Reading side-chain replacements in a nanobody against HypA

The target is the bacterial hydrogenase nickel incorporation protein HypA: MHDLHEADKILKVVLAKAEENNLKQVDQIEIKLGQIEEHGEIINPDNLAFNIRNLAKGTIAADAEINIVEIGGDIWELVSIEGI

The starting binder is a nanobody (VHH): QVQLVETGGGLVQPGGSLRLSCTASGFTFRLSDMNWVRQAPGKGLEWLSGIRFIEDETYYVDSVKGRFTISRDNAKNTLYLQMNSLQPDDTAVYFCARSPIWSSRPFGYFDYWGQGTQVTVSS

In silico complex, binder last:
Amino acid sequence: MHDLHEADKILKVVLAKAEENNLKQVDQIEIKLGQIEEHGEIINPDNLAFNIRNLAKGTIAADAEINIVEIGGDIWELVSIEGI
Amino acid sequence: QVQLVETGGGLVQPGGSLRLSCTASGFTFRLSDMNWVRQAPGKGLEWLSGIRFIEDETYYVDSVKGRFTISRDNAKNTLYLQMNSLQPDDTAVYFCARSPIWSSRPFGYFDYWGQGTQVTVSS
């Protein structure tokens, strides 16, 4: 289950930010992803997006478009969310 | 308006303890990552400790591990720093601060700061 731990953390941040901004639905999520290891492997952007989407089922982010831009460093950053 | 107000500073003897509080208003405290930062006389800012809203995960700079404990009470919108075994080098103004963007490393940039509370450790 690669990337599931980081995907879970990212989703929790998305939902917290959505609540803070009184969003009823999250339509877009923008993430910057560096070279982060999970269980000895570098997190792949497509796998990360897939895992976030699966975890988001049943939440206000269930249908969100997930955009991941690769960056340098060993970090990830939630850049923005958009919704109604 | 975002406000962060620190209290609990004062004069203490070496080896003593103090508990700092930071009362927050104007934002959703329970969904925020919060930090303690200090500034010793004539020195730059030093990040000490942070607590994430996710599972209340805590982080410390090595120099305070085992002596300082960060905690929060979301019902009271209050952040705490328990400081034990205080040394003269701990003399500083202590600030609470909010992290504006959450990342895998949430403790590098702060968008709101309190006014600070003075801690003086002297015999």

Residues are numbered sequentially along each chain, not by an antibody scheme. Every structure and binding effect described here is computed rather than measured.

The site on HypA has two parts. A helical face presents the nonpolar V13 and A16 among H5, D8, K9, K12, K17, E19 and E20. Beside it, loop residues D74 and I75 lead into a strand made of W76, E77 and L78.

In the starting binder's CDR1, R30 forms a salt bridge with target E19, and L31 rests against target A16 and E19. In CDR2, F53 covers target V13 and A16, I54 lies along target K9 and K12, E55 pairs with target K12, and R52 sits near the like-charged target K9. In CDR3, W102 and S104 make backbone hydrogen bonds to target L78 and W76, respectively, while R105 reaches target D74 and I75. Each candidate is built on the best design so far, the incumbent, and compared with it.

In this binder, L31I/I54V/W102L is predicted to reduce binding. The replacements reshape two aliphatic side chains facing the target helix and remove an aromatic ring beside the strand. The candidate cannot be placed reliably on HypA, and this result alone does not show which replacement is responsible.

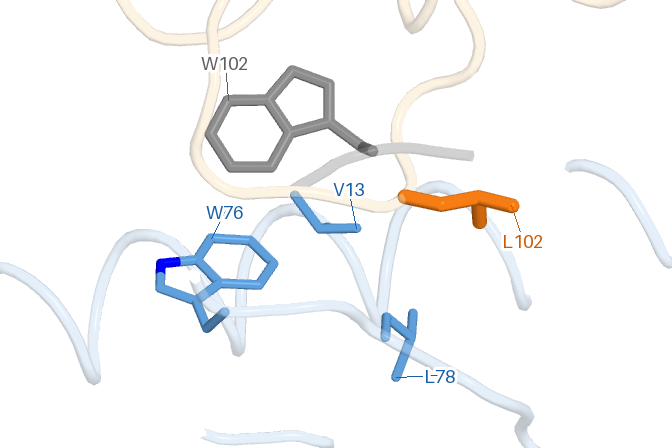
Binder replacement W102L is shown with target V13, W76 and L78, with the old side chain in gray, the new one in orange and target residues in blue. These views use one predicted model apiece and draw its polar contacts as dashes; only those that persist from model to model count as bonds in the text.

With I54V alone, the binder's predicted affinity holds steady. Valine is one carbon smaller but still lies against target K9 and K12, whose long stems offer nonpolar surface. Nearby, binder E55 trades its salt bridge with target K12 for a hydrogen bond to target H5. The starting design remains the incumbent.

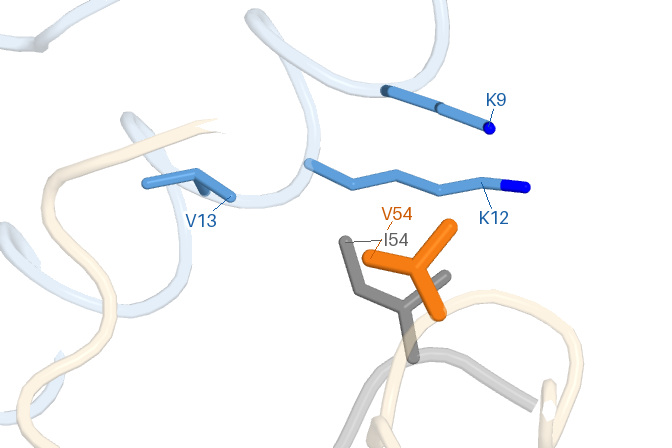
Binder replacement I54V is shown with target K9, K12 and V13.

L31I is computed to be unfavorable for binding. Leucine touches target A16 and E19, whereas the isoleucine candidate has no dependable modelled position. Moving the branch closer to the backbone may fit poorly in this particular version of the binder.

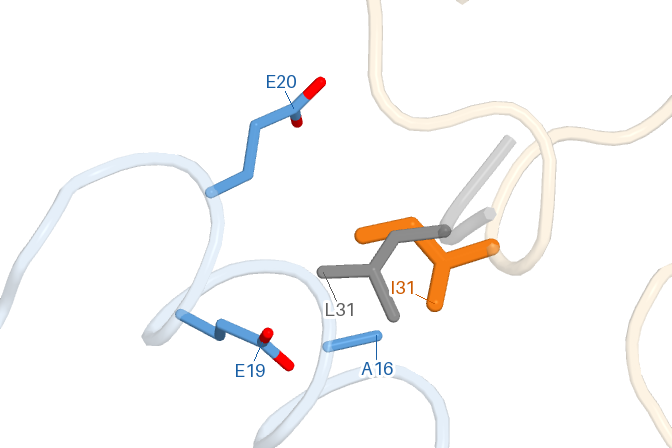
Binder replacement L31I is shown with target A16, E19 and E20.

The P100A variant is expected to leave the binder just as able to bind HypA. Neither proline nor alanine makes a lasting target contact from this CDR3 position, although binder E55 loses its salt bridge with target K12. The replacement is not kept.

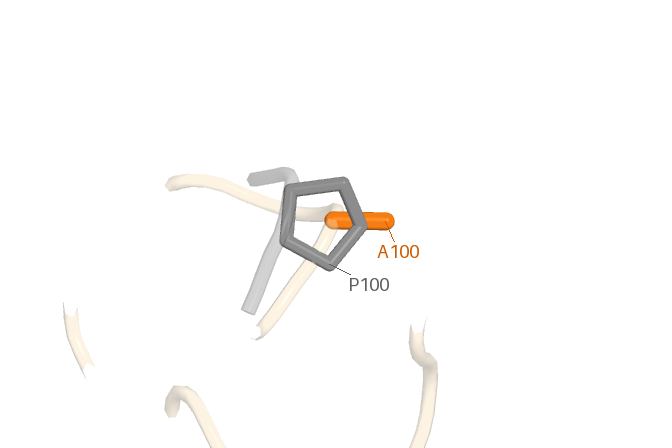
Binder replacement P100A is shown with no target residue close enough to draw.

As a result of W102L, predicted affinity decreases. Leucine could in principle make the same backbone hydrogen bond to target L78, yet the modelled complex becomes uncertain. This suggests that the large tryptophan side chain itself helps seat CDR3.

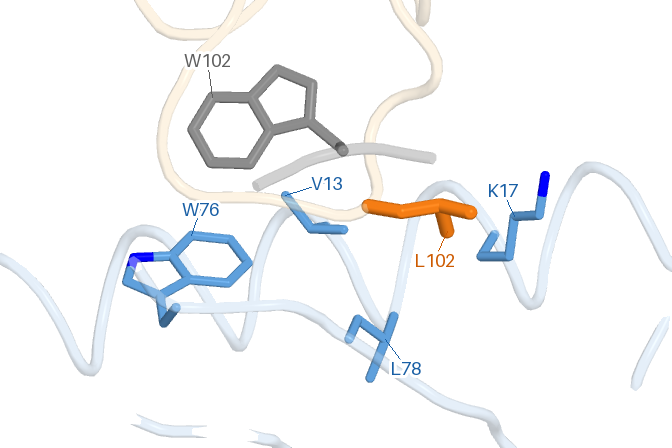
Binder replacement W102L is shown with target V13, K17, W76 and L78.

R30P/S104A makes the binder bind much worse in the prediction. Proline removes the charge that pairs with target E19 and constrains CDR1, while alanine removes a hydroxyl beside the backbone of target W76. No reliable arrangement emerges, and either loss could matter.

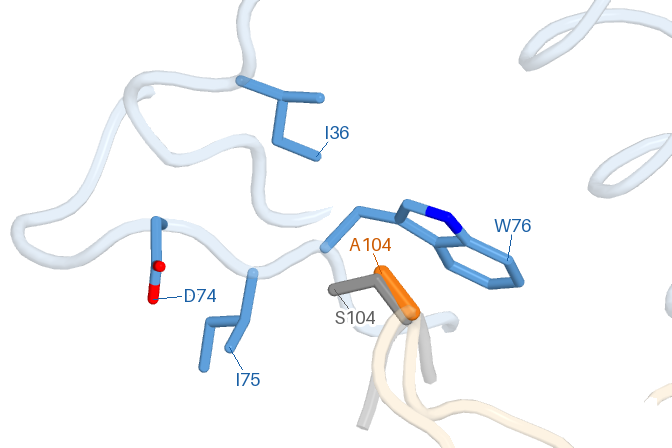
Binder replacement S104A is shown with target I36, D74, I75 and W76.

In this binder, R52E/F53Q/P100D sharply reduces predicted binding. Glutamate might complement target K9, but glutamine puts a polar group where phenylalanine covers target V13 and A16, and aspartate adds a charge to CDR3. Losing the nonpolar cover is a plausible cause, though there is no trustworthy complex to inspect.

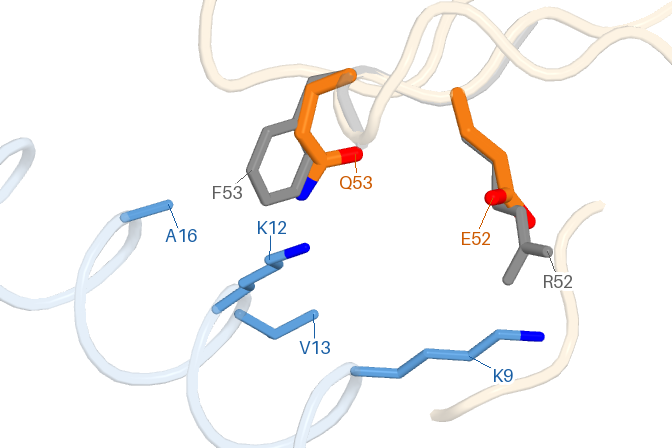
Binder replacements F53Q and R52E are laid onto the earlier design's pose, with target K9, K12, V13 and A16.

When the binder is modified through W102M/S104W, its computed affinity falls steeply. Both positions hold the target strand by backbone hydrogen bonds, at L78 and W76, and the candidate finds no convincing placement. Removing one ring and adding another in place of a small serine may disrupt that close approach.

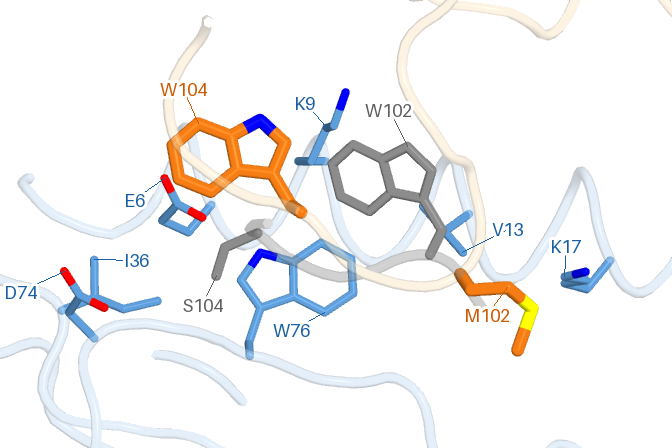
Binder replacements W102M and S104W are shown with target E6, K9, V13, K17, I36, D74 and W76.

L31I/W102Y is predicted to be unfavorable for binding. The complex is too uncertain to show whether the contacts with target A16, E19 and L78 survive. Since L31I already hurts this incumbent by itself, tyrosine's own effect is unresolved.

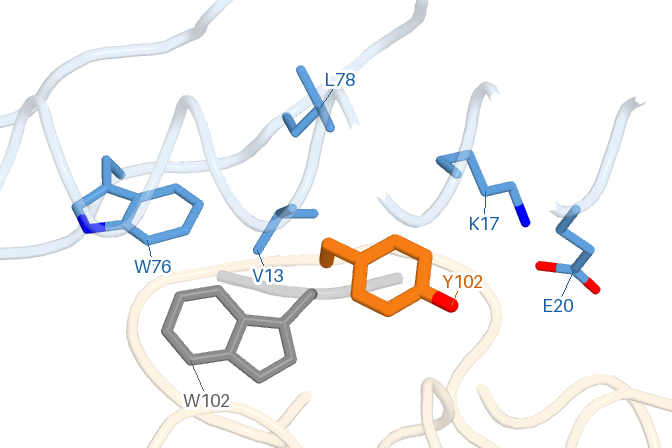
Binder replacement W102Y is shown with target V13, K17, E20, W76 and L78.

The W102F variant is expected to leave the binder less able to bind HypA. Phenylalanine keeps an aromatic ring at the position bonded to target L78, but the binder's placement again becomes doubtful. Aromatic character alone seems insufficient, and tryptophan's size or shape probably matters.

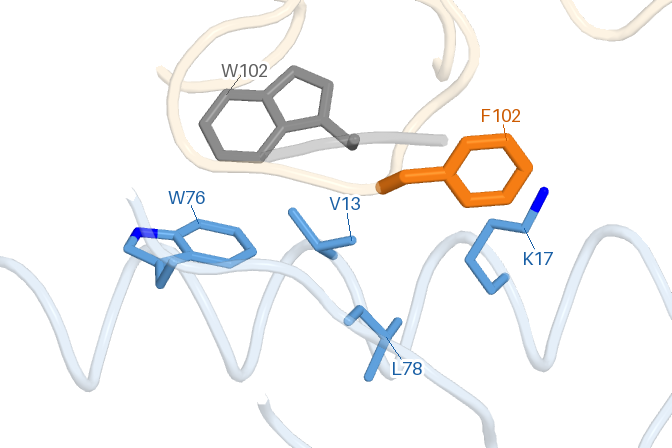
Binder replacement W102F is shown with target V13, K17, W76 and L78.

As a result of F53W/S103W, modelled affinity decreases greatly. Binder F53 already sits against target V13 and A16, while binder S103 only grazes target W76 and E77. Two larger side chains may crowd the interface, though no settled geometry confirms this. The starting design is still the incumbent.

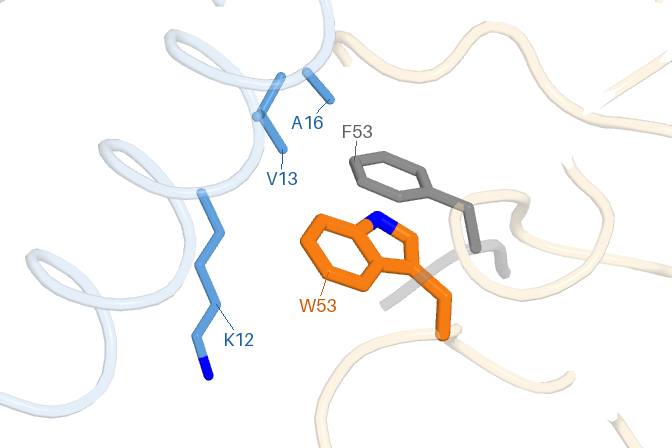
Binder replacement F53W is shown with target K12, V13 and A16.

I54V/P100A makes the binder bind far better in the prediction, and this candidate becomes the incumbent. Valine keeps the contacts with target K9 and K12, alanine still has no steady partner, and binder W102 gains contact with target K17. Each replacement is about neutral alone, so the gain belongs to the pair. Perhaps together they let the loops settle differently, but the contacts explain little of so large an effect.

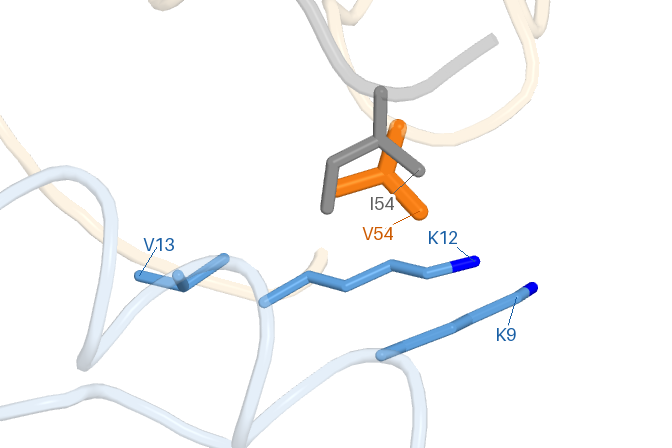
Binder replacement I54V is shown with target K9, K12 and V13.

In this new incumbent, R30S/R52D/V54I strongly reduces predicted binding. Aspartate forms a salt bridge with target K9, isoleucine adds contact with target V13, and binder S104 and F107 gain contacts with target K9 and I75, respectively. However, target E19 loses both its salt bridge to binder R30 and its contact with binder L31. That loss, or undoing half of the I54V/P100A pair, may outweigh the new interactions.

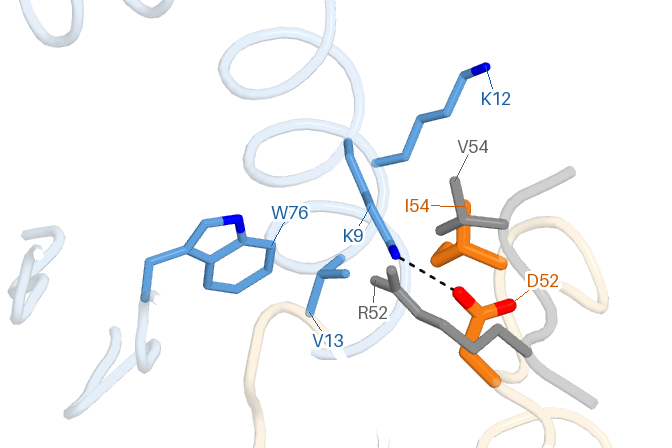
Binder replacements V54I and R52D are shown with target K9, K12, V13 and W76.

With W102F/S104T/R105H, the binder's computed affinity falls a long way. In the incumbent, W102 nestles among target V13, A16, K17 and L78, S104 bonds to target W76, and R105 leans on target I75. All three CDR3 positions change together and no reliable complex results, so their effects cannot be separated.

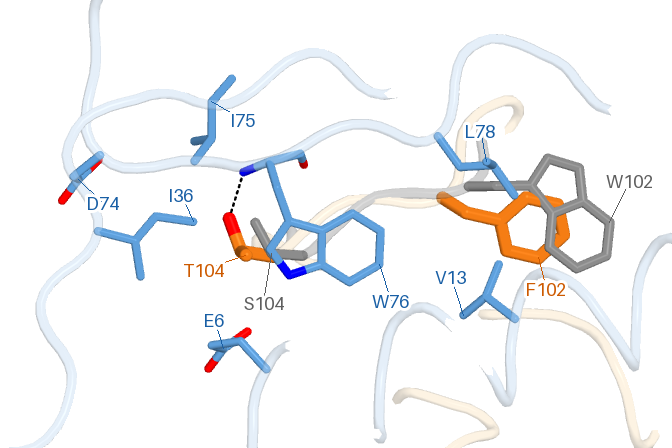
Binder replacements W102F and S104T are shown with target E6, V13, I36, D74, I75, W76 and L78.

T28K/L31I/R52L is predicted to be favorable for binding, and all three replacements pass into the incumbent. Where threonine has no steady contact, lysine donates a hydrogen bond to the backbone of target E19. Isoleucine keeps target A16 and touches E20 in place of E19. Leucine makes no lasting contact but removes a positive charge near target K9. Elsewhere, binder S103 exchanges contact with target E77 for a hydrogen bond to the backbone of target W76, and binder F107 meets target I75. The new bonds and reduced repulsion plausibly help, while L31I, harmful earlier, may simply be tolerated here.

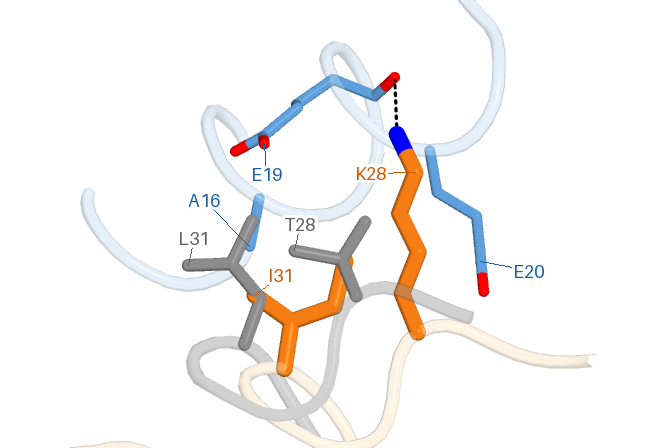
Binder replacements L31I and T28K are shown with target A16, E19 and E20.

The E55W/W102Q/S104W variant is expected to leave the binder far less able to bind HypA. It removes an acid that sits near target D8 but also hydrogen-bonds to target H5. It also takes away the ring against target V13, A16 and K17 and adds bulk beside target W76. Its placement is uncertain, as with the earlier replacements of binder W102.

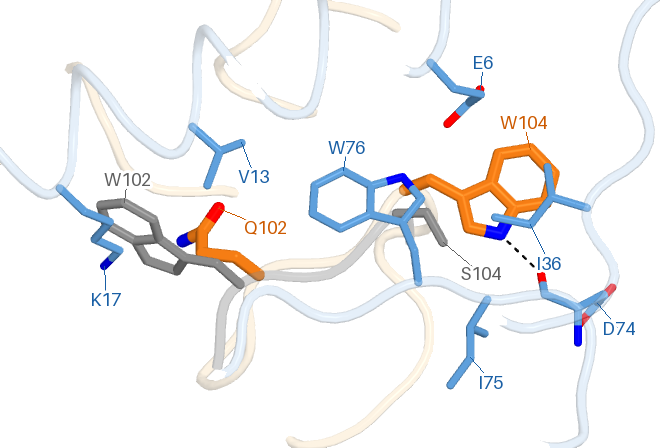
Binder replacements W102Q and S104W are shown with target E6, V13, K17, I36, D74, I75 and W76.

After V54E, predicted affinity holds. Glutamate gains a salt bridge with target K12 but gives up contact with target K9 and approaches the like-charged target D8. Binder I31 and S103 pick up target E19 and E77, while binder E55 loses its hydrogen bond to target H5 and binder F107 leaves target I75. Gains and losses appear to cancel, and valine stays.

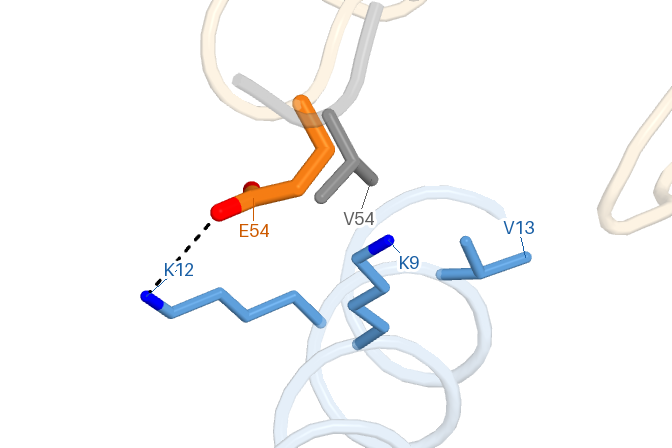
Binder replacement V54E is shown with target K9, K12 and V13.

F107E makes the binder bind better in the prediction, and it is carried forward. This CDR3 phenylalanine rests on target I75, whereas glutamate has no steady target partner. The contacts do not explain the improvement, though a polar side chain may suit this part of the loop.

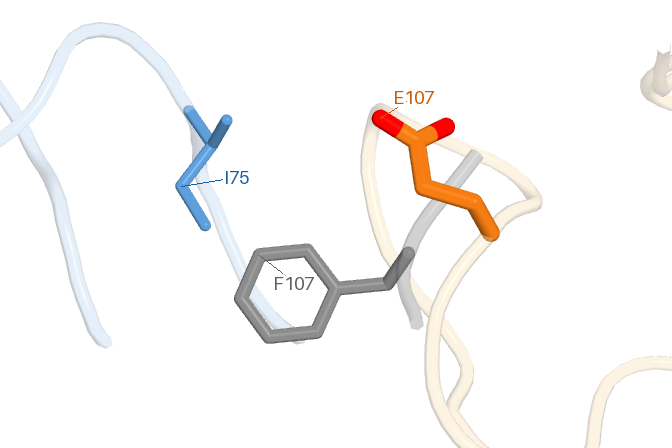
Binder replacement F107E is shown with target I75.

In this binder, I31T/S104G greatly reduces predicted binding, so the incumbent stands. Threonine still touches target A16. Glycine keeps the backbone-to-backbone bond with target W76 but loses serine's additional hydrogen bond and close contact there. Binder K28 and R30 also lose their hydrogen bond and salt bridge to target E19. The hold on both helix and strand seems to loosen, and neither replacement can be blamed alone.

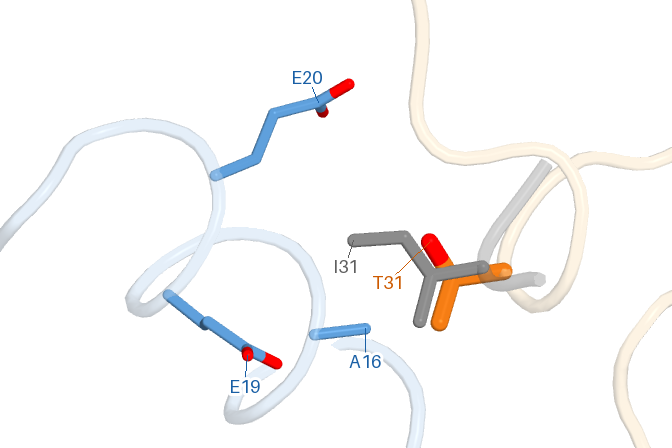
Binder replacement I31T is shown with target A16, E19 and E20.

The best design overall carries T28K/L31I/R52L/I54V/P100A/F107E and is predicted to bind far better than the start. Its sequence is: QVQLVETGGGLVQPGGSLRLSCTASGFKFRISDMNWVRQAPGKGLEWLSGILFVEDETYYVDSVKGRFTISRDNAKNTLYLQMNSLQPDDTAVYFCARSAIWSSRPEGYFDYWGQGTQVTVSS

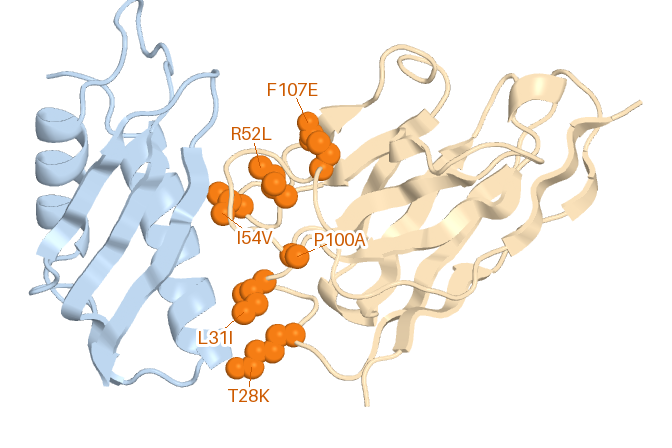
The whole final complex is shown with the target in pale blue, the binder in pale orange and the side chains that differ from the start as orange spheres.

Against this site, the predictions favor a binder that covers the helix's nonpolar patch while hydrogen-bonding to the neighboring strand. Tryptophan at binder position 102 does both, meeting target V13, A16, K17 and E20 and pairing with the backbone of target L78. Binder F53 and an aliphatic residue at 31 complete the cover, and small serines at 103 and 104 bond to the backbone of target W76.

Around that core, the predictions favor complementary charges: binder K28 and R30 toward target E19, binder R98 toward target E20, and binder E57 toward target K9. They also favor binder V54 together with A100, and glutamate over phenylalanine at 107. An uncharged residue at 52 belongs to the favored design too, though it is tested only in combination.

The clearest thing to avoid is replacing binder W102, where even phenylalanine lowers predicted affinity. Every candidate that alters binder R30, F53 or S104 also fares much worse, always alongside other replacements, so the predictions favor keeping a positive charge, a phenyl ring and a small hydroxyl side chain at those respective positions.